# Reading a nanobody interface on FlgN

A lone tyrosine is the only aromatic residue in this site on the FlgN protein of Pseudobutyrivibrio. Around it, helices and a short loop present charged, polar and aliphatic side chains to the binder, a nanobody. All structures and outcomes here come from modelling, so experiments might tell a different story.

Target sequence: MASLMDELLLTMDGETEQYEKLISLNGEKKDSIIHKKLDVLEAITAQEQAIADSLLELEKRRVKLLGSIATVMGHDGEQISVSWMIDNLSNQPVEQQQLINARGRLKEAASNVQVLNNQVQALLRQALEMVDFDIQLIKSIKQAPQTSNYGRDANTTGSVLSRSGFDAKQ

Starting nanobody: EVQLVESGGGVVQPGGSLRLSCVASRIISDTNVMAWYRQTPGNQRDWLATIIGPTLTTYADSVKGRFTVSRDNAKNTVYLQMNSLRPEDTALYYCRDSVYDYWGQGTLVTVSS

Co-folded model of the target and the binder:
Amino acid sequence: MASLMDELLLTMDGETEQYEKLISLNGEKKDSIIHKKLDVLEAITAQEQAIADSLLELEKRRVKLLGSIATVMGHDGEQISVSWMIDNLSNQPVEQQQLINARGRLKEAASNVQVLNNQVQALLRQALEMVDFDIQLIKSIKQAPQTSNYGRDANTTGSVLSRSGFDAKQ
Amino acid sequence: EVQLVESGGGVVQPGGSLRLSCVASRIISDTNVMAWYRQTPGNQRDWLATIIGPTLTTYADSVKGRFTVSRDNAKNTVYLQMNSLRPEDTALYYCRDSVYDYWGQGTLVTVSS
């Protein structure tokens, strides 16, 4: 029990550390979007993927540890949670408090990642809207009639029929 | 406390597609880490896919390129899109909240000719 508990706490702290690494990348990620530093954004995204892979391995370890702890506690085959363990450790207040603290840190870190992801998504939407606006402006300019300069037919009037859209900003 | 409910399972022929849903009965506002697992009789639950936030995903090699995990936080729902299904994909499929250790009851997928 004691060594399984220690491994569980280490695993949870490892997960928290990985979420904190995601948080620490956020400032540079926002800057790379704002200033269109695409090489930097790609490097940050690769680091995030490596962190996600590490979180997966820690999650698998936590699932296995919870299964082993369930067996030791006479609940073989049951899917227990850290919250369940906290509820069943009232006679072991030091260990109980360790799990409460580790769970609190993990919950806070994961919640902070979600908040920061939402901020990044909002910045990406704003950046894409600005690009889309610029594209539509360019299309409006290109649809504006150009005066004919051309050793082409005098039938240039056909090119001015697209006046239903925005004219180019002159 | 969160209660997870999977749905969308059923019988499909090889090469077919299904979309599974996992709905939380309460708001999971403090975490965005959700996973899909599956289980065949007599075996441990096998991890398939995890989503962290809106874009950070990872997949088991056995489903990479065929399965896609996604989420709609406004609906407290995570999806698993399963394409090019094979008989060996027949299993009970579970969603899991990775932070809180909650599991759903599972939804059965059967791939058979």

Numbering runs sequentially along each chain and follows no antibody scheme. Each candidate makes one change to the working design, the best so far, and is compared with it.

## Around CDR1

Problem: Binder A35 only grazes target E59. What does A35->V do?

Solution: The change is predicted to be neutral and is not kept. Valine also just brushes E59, so the position probably contributes little with either side chain.

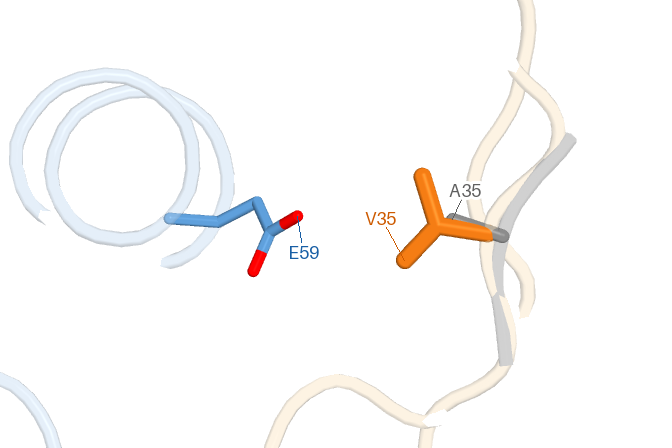
A35->V beside target E59, with the old side chain gray, the new one orange and target residues blue. Throughout, dashed lines are the polar contacts of just the one model drawn; the text counts only contacts that most of the models share.

Problem: Binder S29 lies at the edge of target Q114. How does S29->D fare?

Solution: It is predicted to be harmless but brings no gain, and serine stays. The aspartate is equally distant from Q114 and appears to have no partner for its charge.

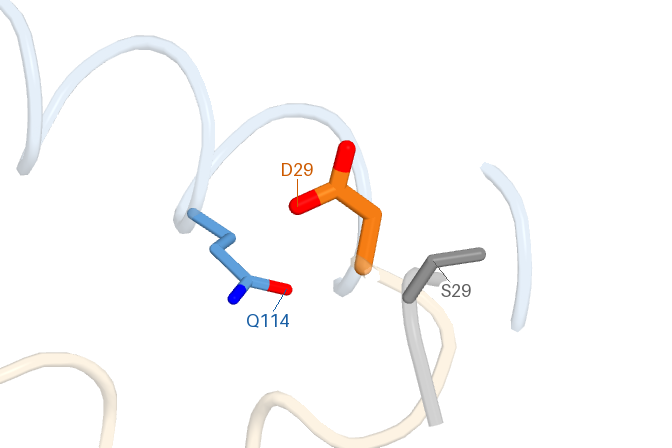
S29->D near target Q114.

## CDR3 and CDR2 against the helices

Problem: Binder Y100, in CDR3, rests against target R103 and K107. What follows from Y100->D?

Solution: This change is predicted to be helpful and enters the working design. D100 stays against K107 and forms a salt bridge with it. An acid likely suits this basic patch better than an aromatic ring does. Elsewhere, binder I52 gains a backbone hydrogen bond to target N117, while binder T58 loses its bond to target D53.

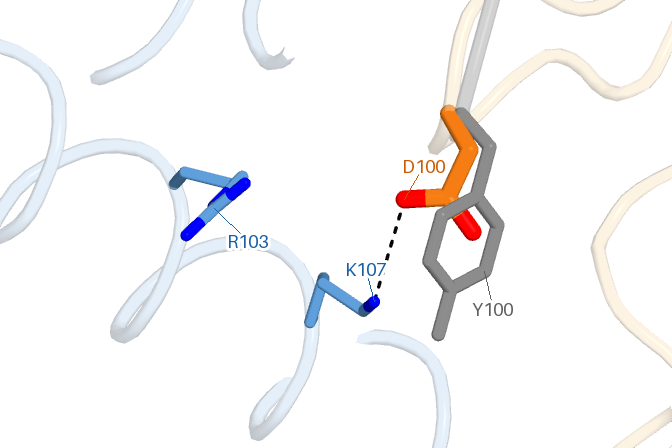
Y100->D with target R103 and K107.

Problem: Binder I52, in CDR2, has that backbone hydrogen bond to target N117. What is the effect of I52->P?

Solution: It is predicted to be very harmful, so isoleucine stays. The nanobody shifts, P52 meets target Q114 instead, and binder V33 and P54 lose touch with target Y19 and N117, respectively. Proline has no backbone NH and restricts the chain's shape, either of which could unsettle CDR2.

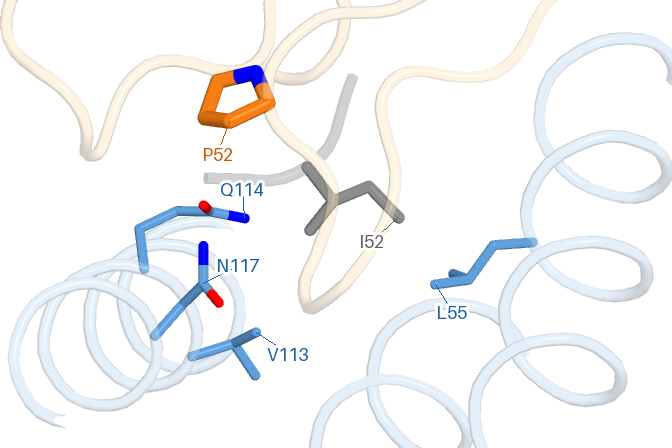
I52->P among target L55, V113, Q114 and N117.

Problem: Binder V99 touches target K107 and A110, and its backbone hydrogen-bonds to target R62. Does V99->I matter?

Solution: The predicted effect is neutral, and valine remains. Isoleucine keeps these contacts and reaches target Y19 and L106 too, but binder D100 no longer lies against K107. The gain and the loss may cancel.

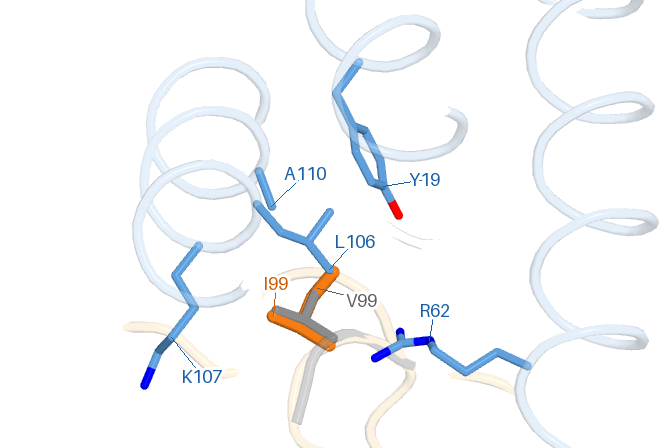
V99->I with target Y19, R62, L106, K107 and A110.

Problem: Binder S98 hydrogen-bonds to target E59 and, through its backbone, to target R62. What happens with S98->Y?

Solution: The candidate is set aside, as the change is predicted to be very harmful. Tyrosine keeps the backbone bond but merely leans on E59, and binder R96 and W103 lose contact with target V63. The ring probably crowds a spot where a short hydroxyl fits.

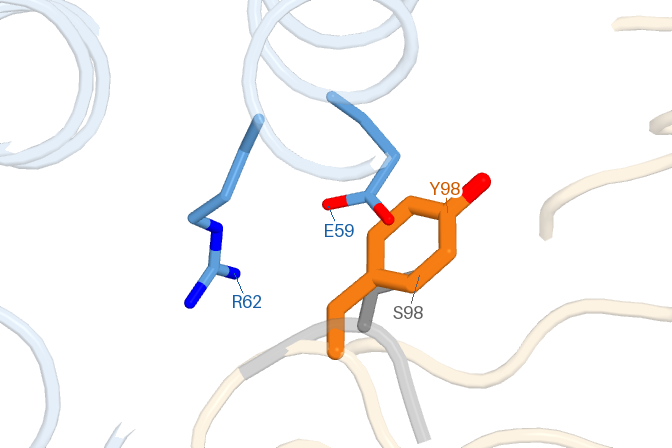
S98->Y facing target E59 and R62.

Problem: Binder D101 forms a salt bridge with target R62, touches target L66 and S81, and hydrogen-bonds to the backbone of target V82. How does D101->F compare?

Solution: Despite the lost salt bridge, it is predicted to be helpful and is carried forward. The ring lies against target E59, R62, V63 and L66, where aliphatic side chains and the carbon stems of charged ones offer a nonpolar surface. Binder D100 now hydrogen-bonds to V82 and S83 of the target, although binder Y37 loses its bond to E59. The benefit may come from both the buried ring and its neighbour's new position.

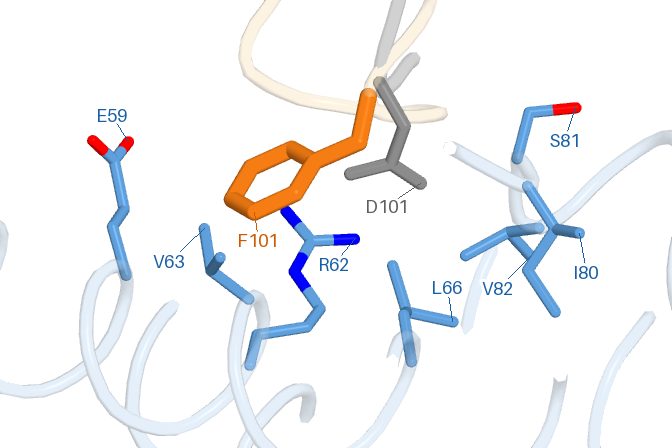
D101->F with target E59, R62, V63, L66 and residues I80 to V82.

## Where CDR1 and CDR2 meet the target

Problem: Binder N32 contacts target A110 and Q114 and hydrogen-bonds to the A110 backbone. What does N32->H bring?

Solution: The prediction is very harmful, with no reliable placement of the nanobody, and asparagine stays. There are no new contacts to interpret, but a bulkier, rigid ring may not fit so close to the helix.

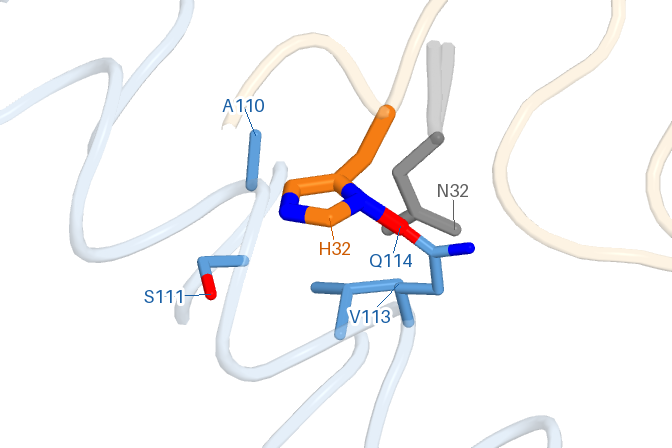
N32->H beside target A110, S111, V113 and Q114.

Problem: Binder T55 skims target K29, N117 and Q121. What comes of T55->S?

Solution: This change is predicted to be harmless, yet offers no reason to replace threonine. Serine makes no lasting contact with the target, which suggests that the missing methyl group was doing little.

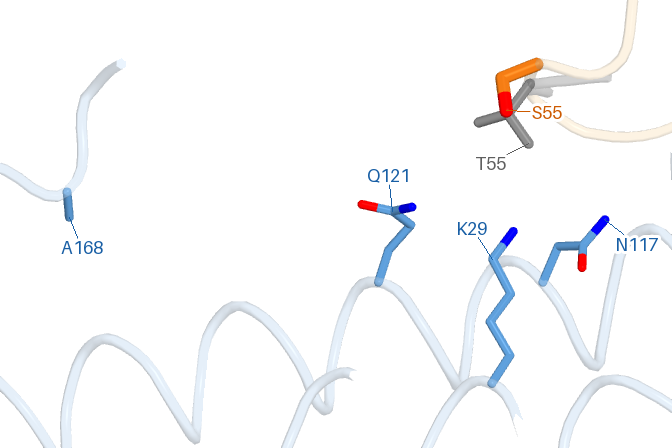
T55->S near target K29, N117, Q121 and A168.

Problem: Binder L56 sits against target L22 and E48. How does L56->R turn out?

Solution: Arginine is predicted to be very harmful and is dropped. The model cannot settle on a binding arrangement. Although E48 might seem a natural partner, a long, charged side chain plausibly fits poorly beside nonpolar L22, with target K29 also nearby.

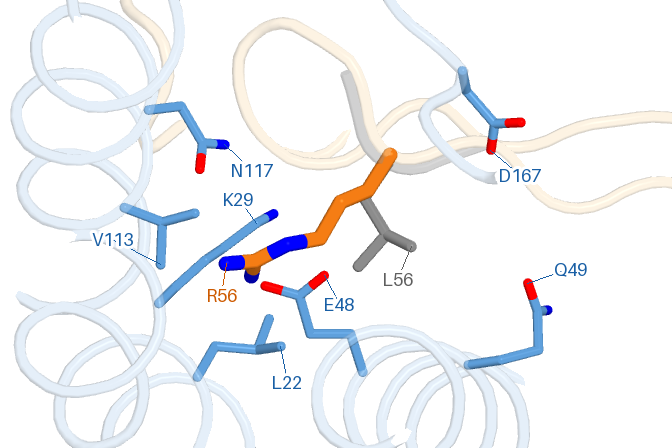
L56->R laid onto the working design's pose, with target residues including L22, K29 and E48.

Problem: Binder T58 now hydrogen-bonds to target Q49. What does T58->V do?

Solution: In the prediction it makes little difference, and T58 is retained. Valine, similar in shape but lacking the hydroxyl, touches target A52 instead. A polar contact and a nonpolar one seem roughly interchangeable here.

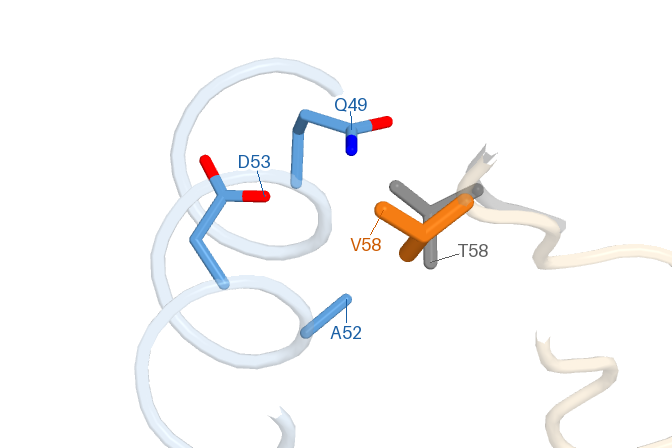
T58->V with target Q49, A52 and D53.

## CDR3 and the neighbouring CDR1

Problem: Binder S98 still bonds to target E59 and R62. What about S98->D?

Solution: It is predicted to be very harmful, leaving the complex without a dependable structure, so serine stays. Aspartate would put a negative charge next to E59. Like tyrosine, it probably cannot reproduce the fit of serine's small hydrogen-bond donor.

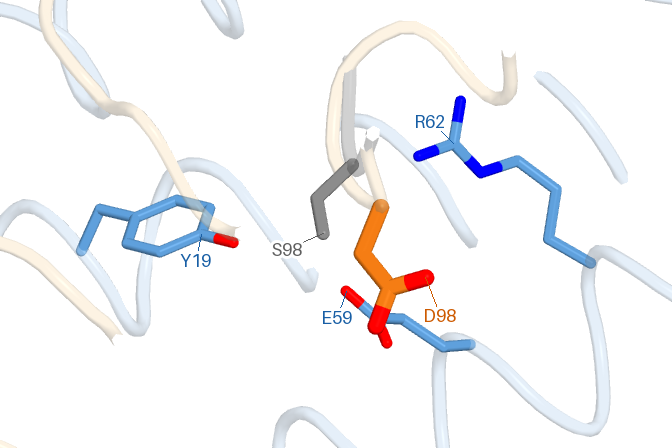
S98->D laid onto the working design's pose, with target Y19, E59 and R62.

Problem: Binder D100 now has a salt bridge with target R103, hydrogen-bonds to the side chain and backbone of target S83, and pairs backbone to backbone with target V82. What follows from D100->K?

Solution: Reversing the charge is predicted to be very harmful, and the candidate is discarded. No trustworthy pose emerges. Lysine would face target R103 and K107, making repulsion a likely cause, and it cannot accept hydrogen bonds as aspartate does.

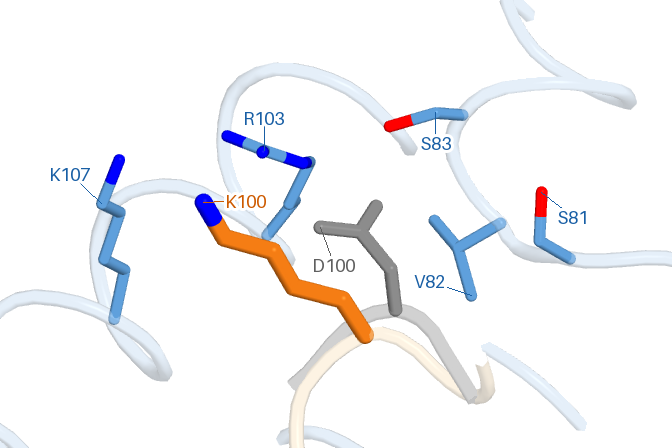
D100->K laid onto the working design's pose, with target S81, V82, S83, R103 and K107.

Problem: Binder V33, in CDR1, rests on target Y19. What is the effect of V33->P?

Solution: Proline is predicted to be helpful here and joins the working design. It keeps the Y19 contact and adds target A110. Binder T31 gains a hydrogen bond to target S111, and the backbone of binder D30 bonds to target Q114, while binder N32 gives up its A110 backbone bond and its Q114 contact. Proline often sits well against aromatic rings, and it may also hold CDR1 in a favorable shape.

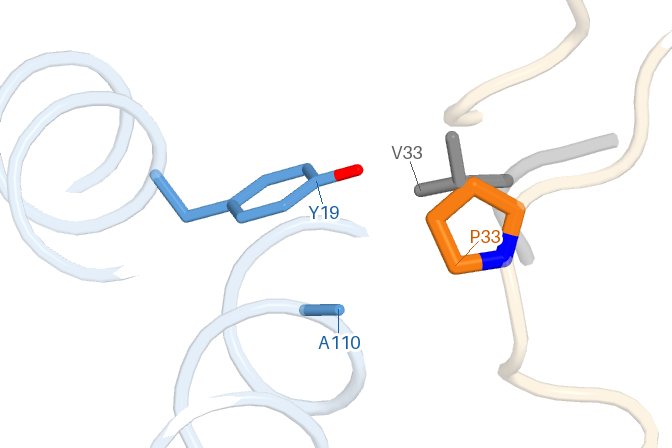
V33->P against target Y19 and A110.

Problem: With P33 and F101 in place, binder S98 has the same bonds to target E59 and R62. How does S98->Y fare in this setting?

Solution: Again it is predicted to be very harmful, and serine is kept. Tyrosine preserves the backbone bond to R62 but trades the E59 hydrogen bond for simple contact. Binder Y37 regains a bond to E59, yet binder T31 loses its bond to target S111 and binder I52 leaves target V113. The bulk appears to disturb the other loops as well.

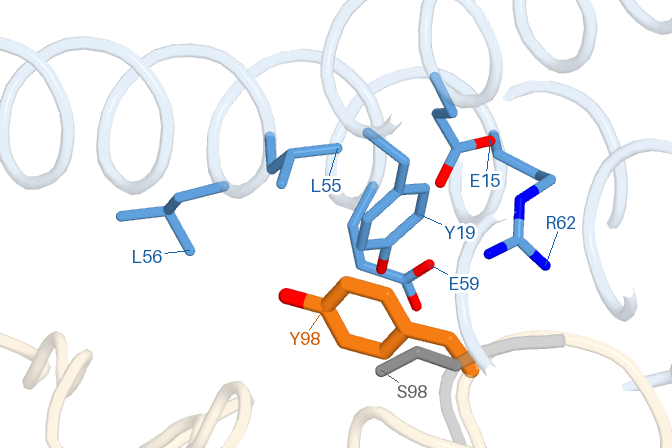
S98->Y among target E15, Y19, L55, L56, E59 and R62.

Problem: Binder D100 still engages target V82, S83 and R103. What does D100->F do?

Solution: The change is predicted to be harmful, though less so than lysine was, and aspartate remains. Phenylalanine keeps the backbone pairing with V82 and lies against R103, but the salt bridge and the S83 bonds disappear. Taken with tyrosine and lysine, this suggests that the position favors a negatively charged hydrogen-bond acceptor.

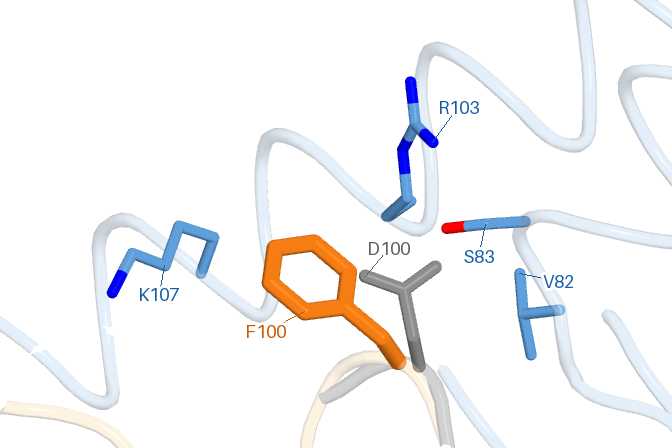
D100->F with target V82, S83, R103 and K107.

## The whole interface

The best design combines Y100->D, D101->F and V33->P. It is predicted to be far better than the starting nanobody, and its interface is modelled with confidence.

Final nanobody: EVQLVESGGGVVQPGGSLRLSCVASRIISDTNPMAWYRQTPGNQRDWLATIIGPTLTTYADSVKGRFTVSRDNAKNTVYLQMNSLRPEDTALYYCRDSVDFYWGQGTLVTVSS

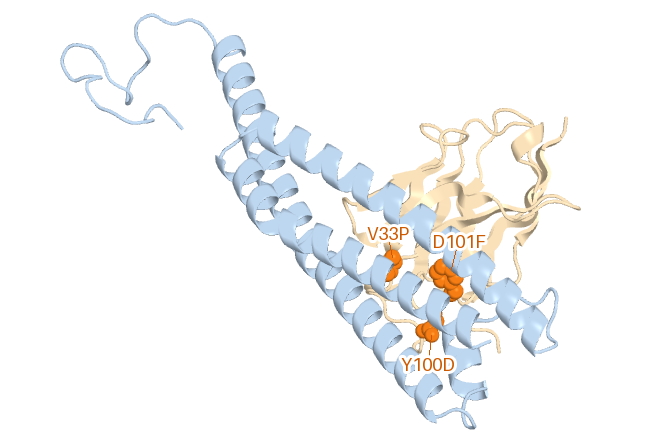
The final complex, with the target pale blue, the binder pale orange and side chains that differ from the start as orange spheres.

The predictions favor an interface built around CDR3. Binder position 98 suits a small hydroxyl for target E59, which also forms a salt bridge with binder R96. Position 100 suits an acid facing target R103 and S83, and position 101 an aromatic ring against target V63 and L66. In CDR1, proline at 33 fits against target Y19 and A110, with asparagine preferred over histidine at 32. In CDR2, the modelled preference is for aliphatic isoleucine at 52 and leucine at 56.

The changes to avoid, by these predictions, are bulk or negative charge at binder position 98, positive charge at 56 or 100, an aromatic ring at 100, and proline at 52. Binder positions 29, 35, 55, 58 and 99 tolerate the modest substitutions tried, with no predicted gain.